# A minibinder against the loop surface of a TlpA disulfide reductase

A site built mostly from loops poses an awkward chemical problem. On this one, aromatic and aliphatic side chains lie beside charged groups and exposed backbone, so a binder has to cover greasy surface while compensating any polar group that it cuts off from water. The target was a TlpA family protein disulfide reductase from Sphingomonadaceae, and the binder was a 79-residue minibinder. All structures and binding outcomes here came from computation, not from experiment.

Target sequence: MAAPSSAANAGESASTGETAGSPDRSHKGSLLPDLTFHDGSGKVLRTAELKGKPVLINLWATWCGPCVAEMPKLDALAAKGAIRVVTISQDSGAAEKVAAFLKARSVKNLEPWLDPEGTAAGQWQVSTLPASIYYDANGREIWRMNGGMDWTGAQATQLLAEQ

Starting design: MPERIYSNIIRLPDGSRLRIEVFRYKDEDGEYRYTLKIYKVRGRKIIRVYTYNVYFYADDYEEVLKDVKMIVMFVIAEQ

Predicted structure:
Amino acid sequence: MAAPSSAANAGESASTGETAGSPDRSHKGSLLPDLTFHDGSGKVLRTAELKGKPVLINLWATWCGPCVAEMPKLDALAAKGAIRVVTISQDSGAAEKVAAFLKARSVKNLEPWLDPEGTAAGQWQVSTLPASIYYDANGREIWRMNGGMDWTGAQATQLLAEQ
Amino acid sequence: MPERIYSNIIRLPDGSRLRIEVFRYKDEDGEYRYTLKIYKVRGRKIIRVYTYNVYFYADDYEEVLKDVKMIVMFVIAEQ
Repeated sequence: MAAPSSAANAGESASTGETAGSPDRSHKGSLLPDLTFHDGSGKVLRTAELKGKPVLINLWATWCGPCVAEMPKLDALAAKGAIRVVTISQDSGAAEKVAAFLKARSVKNLEPWLDPEGTAAGQWQVSTLPASIYYDANGREIWRMNGGMDWTGAQATQLLAEQ
Repeated sequence: MPERIYSNIIRLPDGSRLRIEVFRYKDEDGEYRYTLKIYKVRGRKIIRVYTYNVYFYADDYEEVLKDVKMIVMFVIAEQ
């Protein structure tokens, strides 16, 4: 009964435990949306601040099994510091829930931003989680990935080296 | 002993429906756990079942329902 996450995400195009499919490049060149997020501790992220360096935007939720499954590797990617990794939770509950969830799983390197109204999913036209969108230093989308990925693997290394 | 604590039906433009059910039960430690099941139905036939575990330490039913609402929005958007 504890989290049959594969059935929970049966409507999504990708699943945990395998390399994600090809990146979606149909939005290449699109501007990073102008959005503001909070982390529940008083910190504010304005997406305009993300220009200057490549950034990986990750939309996730605590109720999303594949999101949770990829999180240790996404955290490891963030720990390397080569790119900025920004996670935006689609959870609609109290901010403390998301923070406690991450702490319980020893997630230390991810930026835990909150989107309790689903604004980010709407703006990025994301209907399945996890979703990852990669931006160059000028705030232009290079690709997006629908579904989980091995962020420590060779495919991820190649994708994250793109400009 | 799962207890159904919420149900709803949402009609989709293609003539199918989503039947939404939330179940609550106590685990071996006495903590409440929540499972969301969403059945996509056409006529009398279940076409698809989505199952989610809604975050376990949400000890407030109203908080669980907020996440249920968001999950349902994602399922509708996928259709």

Each mutant carried a single swap, made on the best design so far and compared with it.

## The helix and the target's loops

In the first mutant, binder Glu78, which rested against target Thr128 at the end of the helix, was changed to Gln. The swap was predicted to strengthen binding and was carried forward. In a shifted pose, Gln78 touched target Ser127 as well as Thr128 and formed a hydrogen bond to the Ser127 backbone. An amide can donate a hydrogen bond where a carboxylate can only accept, which may explain the preference.

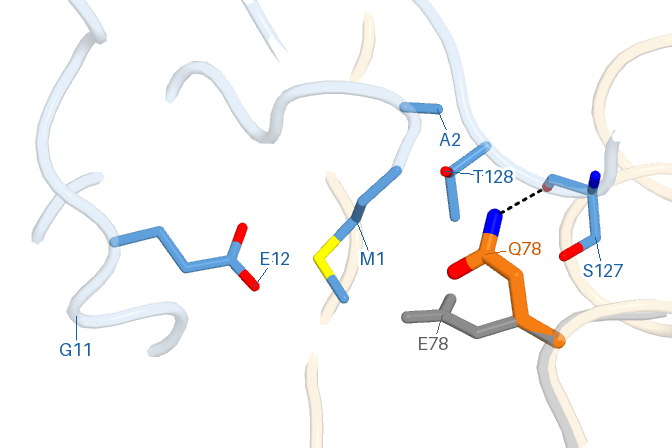
Binder Glu78 to Gln, with the old side chain in gray, the new one in orange, and target residues including Ser127 and Thr128 in blue. Throughout, dashed lines are the polar contacts of just the one model drawn; the text follows the consensus of the predictions, so the two can differ.

Binder Asp67 to Ser replaced a helix residue that lay against target Trp63, hydrogen-bonded to the Ser92 backbone and formed a salt bridge with Lys97, all close to the like charge of target Asp91. Predicted affinity was far lower. Ser67 was left with a backbone hydrogen bond to target Ser92, the pose moved, and binder Glu63 lost its hydrogen bond to target Ala94. Losing the salt bridge and the tryptophan contact probably outweighed any relief from repulsion.

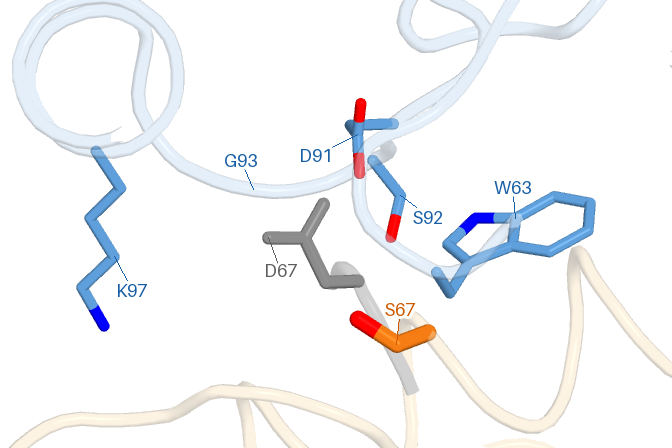
Binder Asp67 to Ser, with target Trp63, Asp91, Ser92, Gly93 and Lys97.

One helical turn along, binder Ile71, also in contact with target Trp63, was swapped to Leu. The calculation strongly disfavored this mutant. Leu71 still reached the tryptophan, but binder Tyr52, Tyr55 and Gln78 lost their packing against target Trp63, Lys97 and Ser127, respectively. Moving the branch point of the side chain may have been enough to unsettle the surrounding fit.

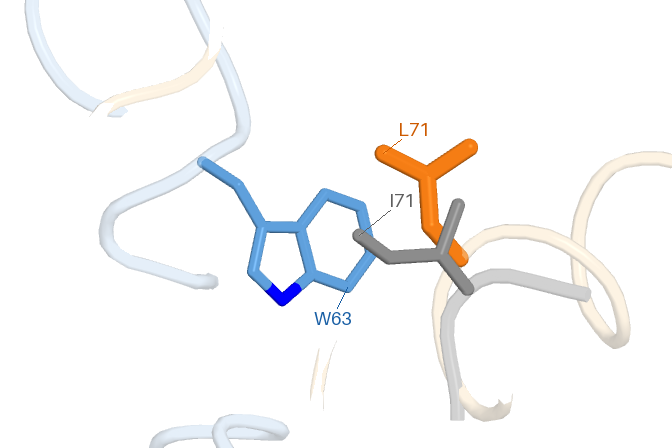
Binder Ile71 to Leu, beside target Trp63.

Binder Gln78 to Trp put a large ring system in place of the amide that bonded to the target's Ser127 backbone and touched Thr128. The result was a large predicted loss. The complex could not be modelled reliably, so no new contacts could be assigned. An indole was plausibly too bulky for this spot and unable to reproduce the amide's hydrogen bond.

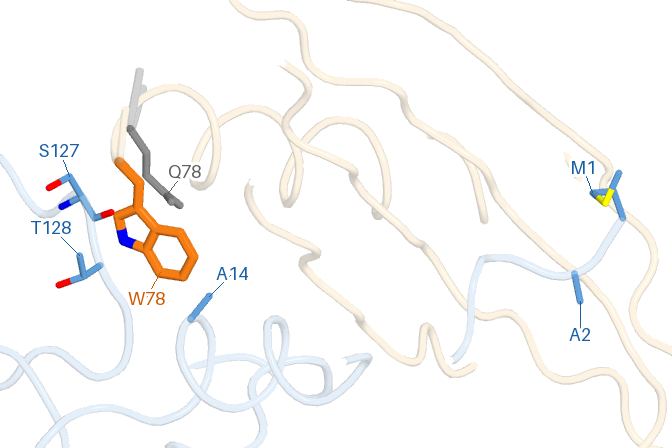
Binder Gln78 to Trp, with target residues including Ser127 and Thr128.

Binder Asp67 to Glu lengthened the acid that sat between target Trp63, Asp91, Ser92 and Lys97. This swap was expected to reduce affinity. Glu67 kept the salt bridge and added hydrogen bonds to target Trp63 and Ser92, but it also pressed against target Asp91, and the pose shifted. Taken with the larger loss for serine, this suggested that the charge was useful and that aspartate held it at a more suitable distance.

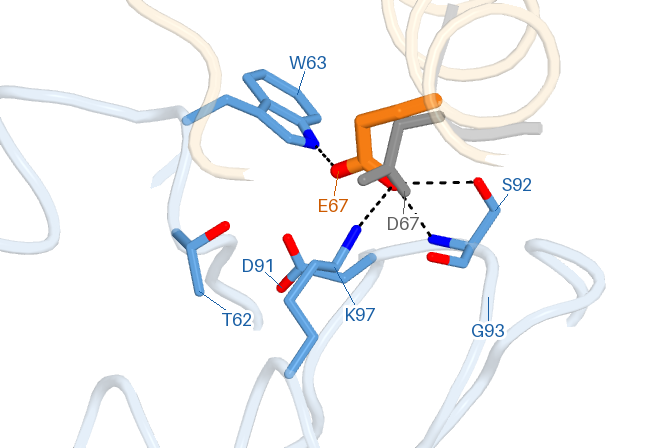
Binder Asp67 to Glu, with target residues including Trp63, Asp91, Ser92 and Lys97.

## The binder's loop and the helix face

In the binder's loop, Tyr55 leaned on target Lys97 and Phe101, and it was changed to Arg. The swap was predicted to weaken binding. Arg55 made neither contact and, with the binder repositioned, lay near target Arg105. A cation was probably a poor match for a patch where a phenyl ring is flanked by positive charges.

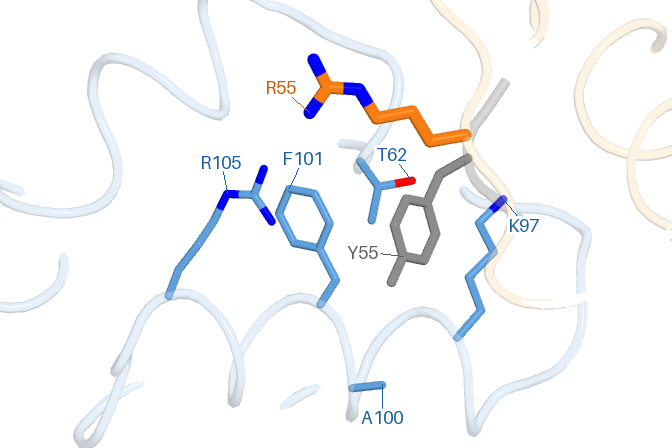
Binder Tyr55 to Arg, with target residues including Lys97, Phe101 and Arg105.

Binder Lys66 to Arg kept the charge of a helix residue that lay along target Ser92. Predicted affinity was lower. The pose changed, and Arg66 only grazed target Ser92 and Gly93. The broad, flat guanidinium group may have settled against this loop less easily than lysine's slender chain.

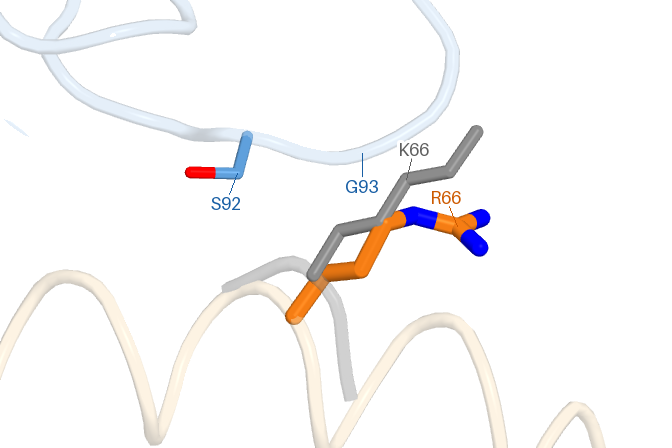
Binder Lys66 to Arg, with target Ser92 and Gly93.

Binder Gln78, the partner of target Ser127 and Thr128, was next swapped to Leu, which is similar in size but nonpolar. This was expected to reduce affinity sharply. In an altered pose, Leu78 touched only target Thr128, and the bond to the Ser127 backbone was gone. Together with the Glu and Trp variants, this pointed to a need for a compact, neutral hydrogen-bonding group.

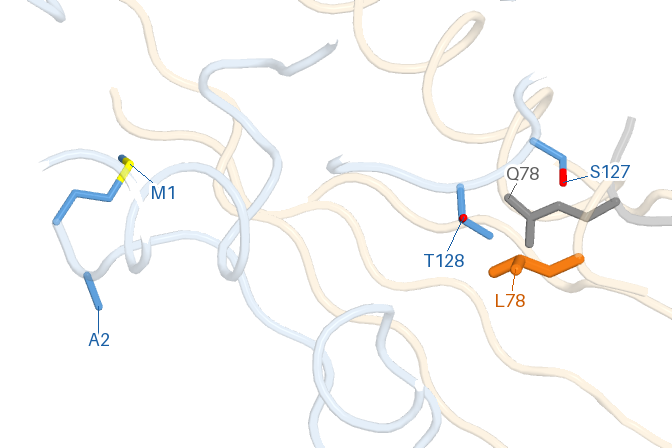
Binder Gln78 to Leu, with target Met1, Ala2, Ser127 and Thr128.

The ring of binder Phe74 sat among target Trp63, Gln90, Ala121, Ser127 and Leu129, and the next mutant changed it to Thr. A large predicted loss followed, and no dependable binding arrangement emerged. Threonine was probably too short to span the space that the ring had occupied, and its β-branched shape is also less suited to a helix.

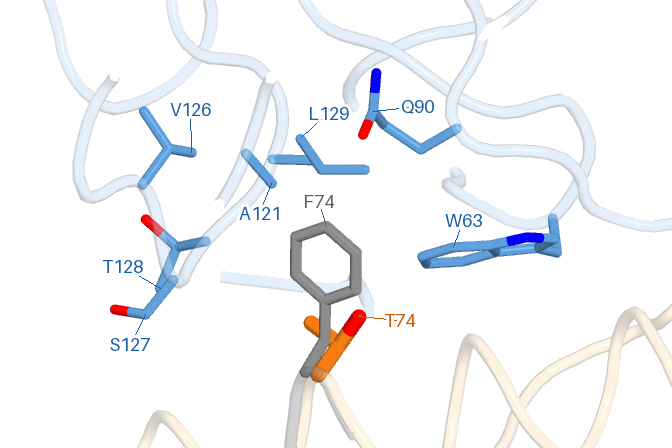
Binder Phe74 to Thr, laid onto the earlier design's pose, with target residues including Trp63, Gln90, Ala121, Ser127 and Leu129.

Binder Phe74 to Asn placed a small amide where the ring had met target Trp63, Leu129 and their neighbors. It too was heavily disfavored by the calculation, which left the binder's placement uncertain. Like threonine, asparagine is short and polar, and it presumably could not replace the ring's broad nonpolar surface.

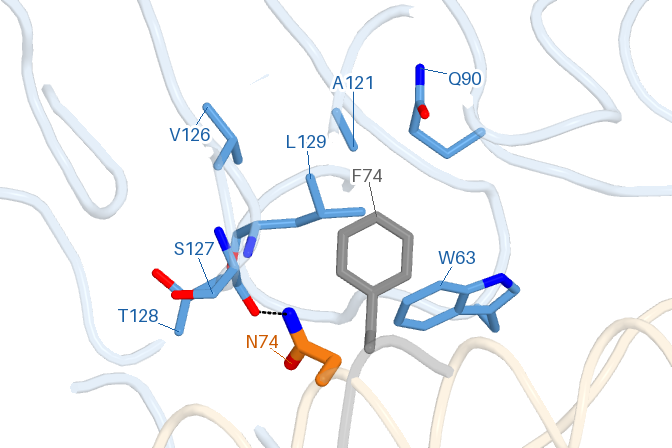
Binder Phe74 to Asn, with target residues including Trp63, Gln90, Ala121, Ser127 and Leu129.

Binder Lys66 to Thr shortened the side chain that touched target Ser92 and removed its charge. Binding was predicted to weaken. The pose shifted, yet Thr66 still touched Ser92 and made a backbone hydrogen bond to it, while binder Asp67 gained hydrogen bonds to the same serine. These contacts did not explain the loss.

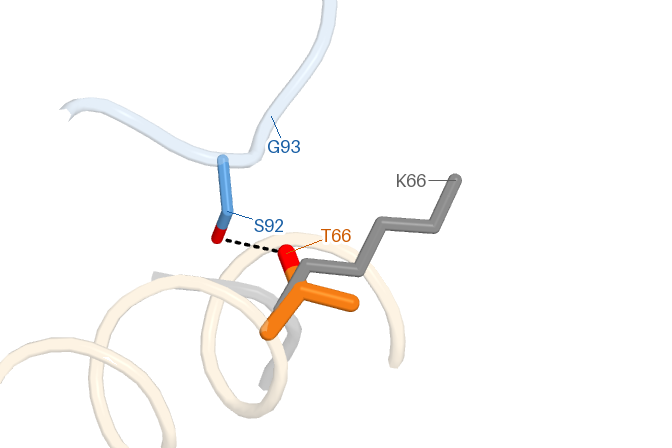
Binder Lys66 to Thr, with target Ser92 and Gly93.

Binder Tyr55 to Pro exchanged the loop aromatic that met target Lys97 and Phe101 for a small, rigid ring. The calculation favored the swap, and this mutant became the best design so far. Pro55 nestled against target Thr62, Trp63 and Phe101, and its backbone hydrogen-bonded to target Lys97. Proline may have held the loop in a shape that fitted closely, without the charge conflict seen for arginine.

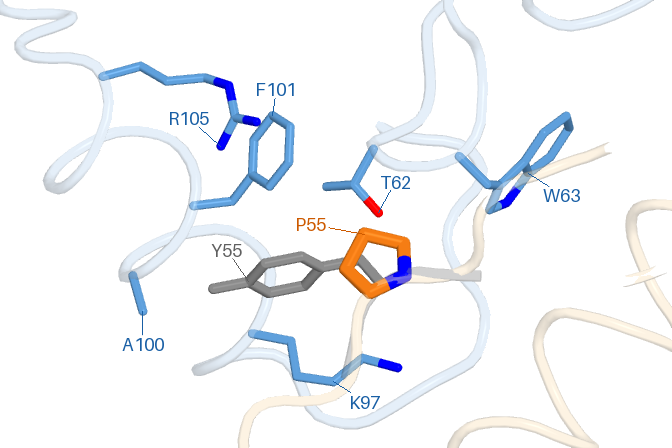
Binder Tyr55 to Pro, with target residues including Thr62, Trp63, Lys97 and Phe101.

With Gln78 and Pro55 in place, binder Tyr57 to Phe removed the hydroxyl from a loop residue touching target Lys97. Predicted affinity was essentially unchanged, and tyrosine was retained. In a shifted pose, Phe57 spread across target Glu96, Lys97 and Ala100, while binder Pro55 lost contact with target Phe101. The changes may have offset each other, and the hydroxyl appeared to matter little.

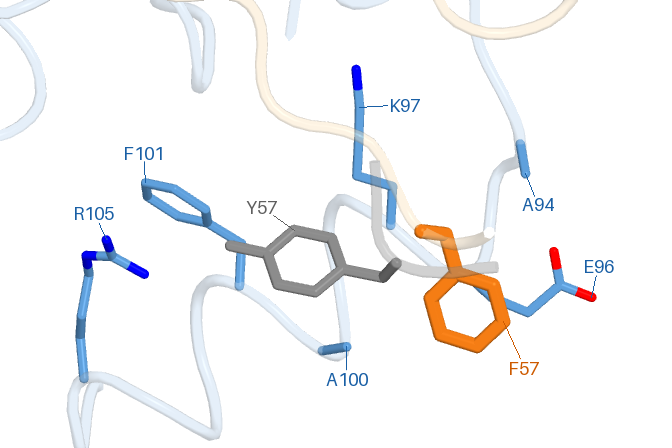
Binder Tyr57 to Phe, with target residues including Glu96, Lys97, Ala100 and Phe101.

## Around the target's Trp63

Binder Phe74 to Met put a flexible nonpolar chain where the ring contacted target Trp63, Gln90, Ala121, Ser127 and Leu129. The outcome was a predicted loss. Met74 still met target Trp63, Ser127 and Leu129 but not Gln90 or Ala121, and binder Met70 and Ala77 lost contact with target Ser92 and Ser127, respectively. Methionine cost less than the short polar residues had, suggesting that hydrophobicity did part of the job and the ring's breadth did the rest.

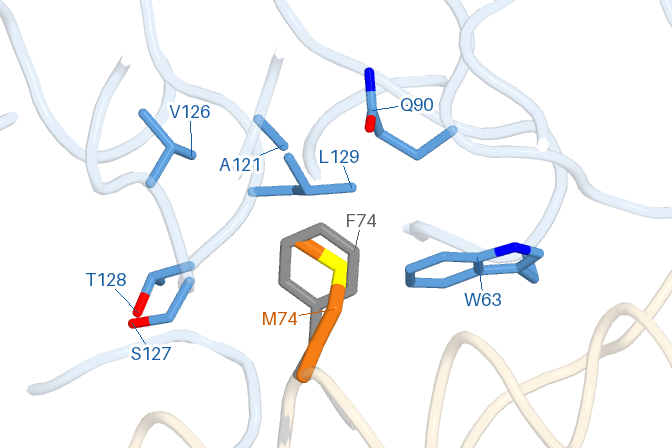
Binder Phe74 to Met, with target residues including Trp63, Gln90, Ala121, Ser127 and Leu129.

Binder Ile71 to Tyr introduced an aromatic ring where an aliphatic side chain had rested on target Trp63. The swap was predicted to weaken binding greatly, and the model gave no trustworthy pose. Since leucine had also fared badly, the space beside the tryptophan seemed to suit isoleucine's particular shape, with little room for a larger group.

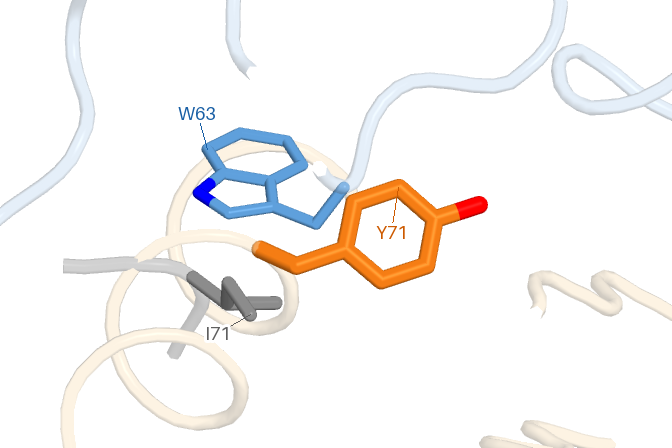
Binder Ile71 to Tyr, beside target Trp63.

## The binder's strands

On the fourth strand, binder Tyr50 only brushed Ser6, Ala7 and Ala10 near the target's N-terminus, and it was swapped to Leu. The mutant was disfavored by the calculation. Leu50 made a glancing contact with target Ala14, and binder Gln78 no longer touched target Thr128. Such faint local contacts offered no clear reason for the result.

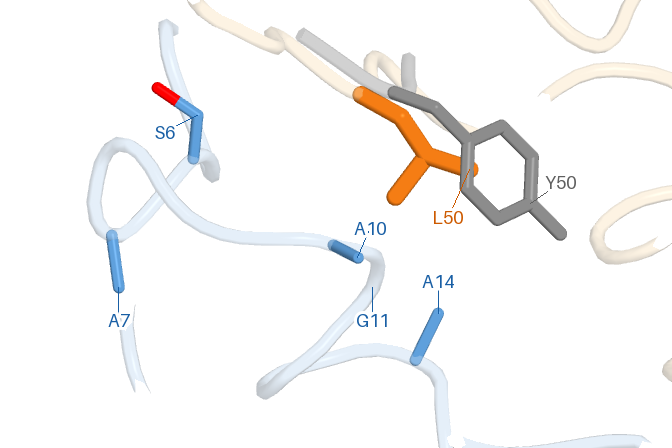
Binder Tyr50 to Leu, with target Ser6, Ala7, Ala10, Gly11 and Ala14.

Binder Thr35 to Leu changed a residue on the third strand that had no consistent contact with the target. The swap was expected to enhance affinity and was kept. Leu35 made no lasting contact either, although binder Asp67 gained packing against target Ser92. Leucine may have acted indirectly through the binder's own fold, but the contacts did not establish this.

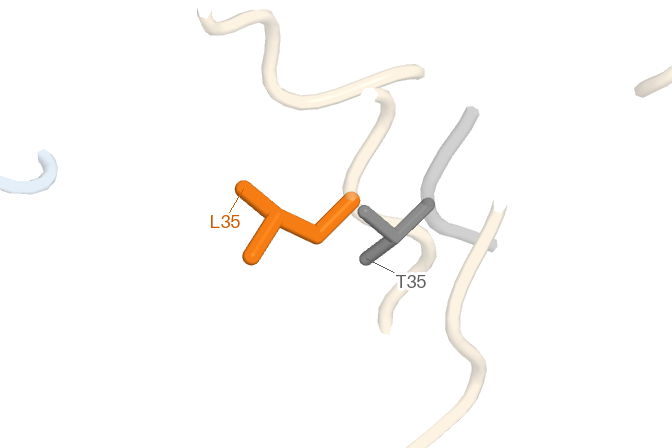
Binder Thr35 to Leu, with no target residue near enough to be drawn.

## The interface as a whole

The best design overall combined Glu78 to Gln, Tyr55 to Pro and Thr35 to Leu. Its predicted affinity was far higher than that of the starting design, and its interface was modelled with confidence.

Final design: MPERIYSNIIRLPDGSRLRIEVFRYKDEDGEYRYLLKIYKVRGRKIIRVYTYNVPFYADDYEEVLKDVKMIVMFVIAQQ

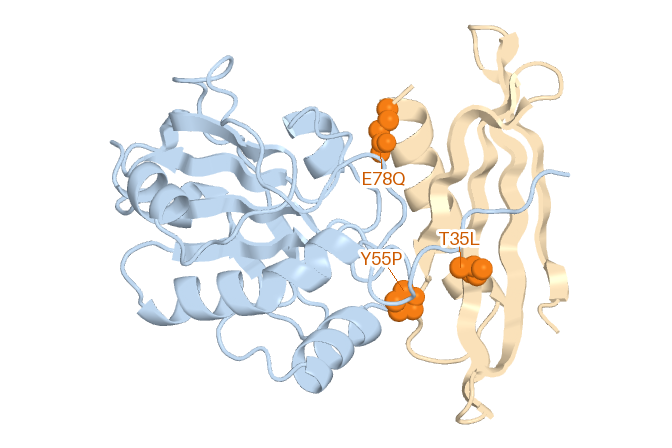
The final complex, with the target in pale blue, the binder in pale orange, and the side chains that differ from the start (Leu35, Pro55 and Gln78) as orange spheres.

The predictions favored a binder that surrounded target Trp63 with closely fitted side chains. Binder Phe74 supplied a broad ring that also reached target Gln90, Ala121 and Leu129, binder Ile71 supplied a specific branched shape, and binder Tyr52 lay against the same tryptophan. Polar helix residues anchored either side of this core. A short acid at binder position 67 paired with target Lys97 and the Ser92 and Gly93 backbone, and a neutral amide at binder position 78 bonded to the backbone of target Ser127.

Elsewhere on the binder, the calculation preferred Pro at 55, Lys at 66, Tyr at 50 and Leu at 35, and it accepted either Tyr or Phe at 57. It argued most strongly against small polar residues at 74, Leu or Tyr at 71, removing the acid at 67, and hydrophobic residues at 78. A longer acid beside target Asp91 and a positive charge facing target Arg105 were also predicted to cost affinity.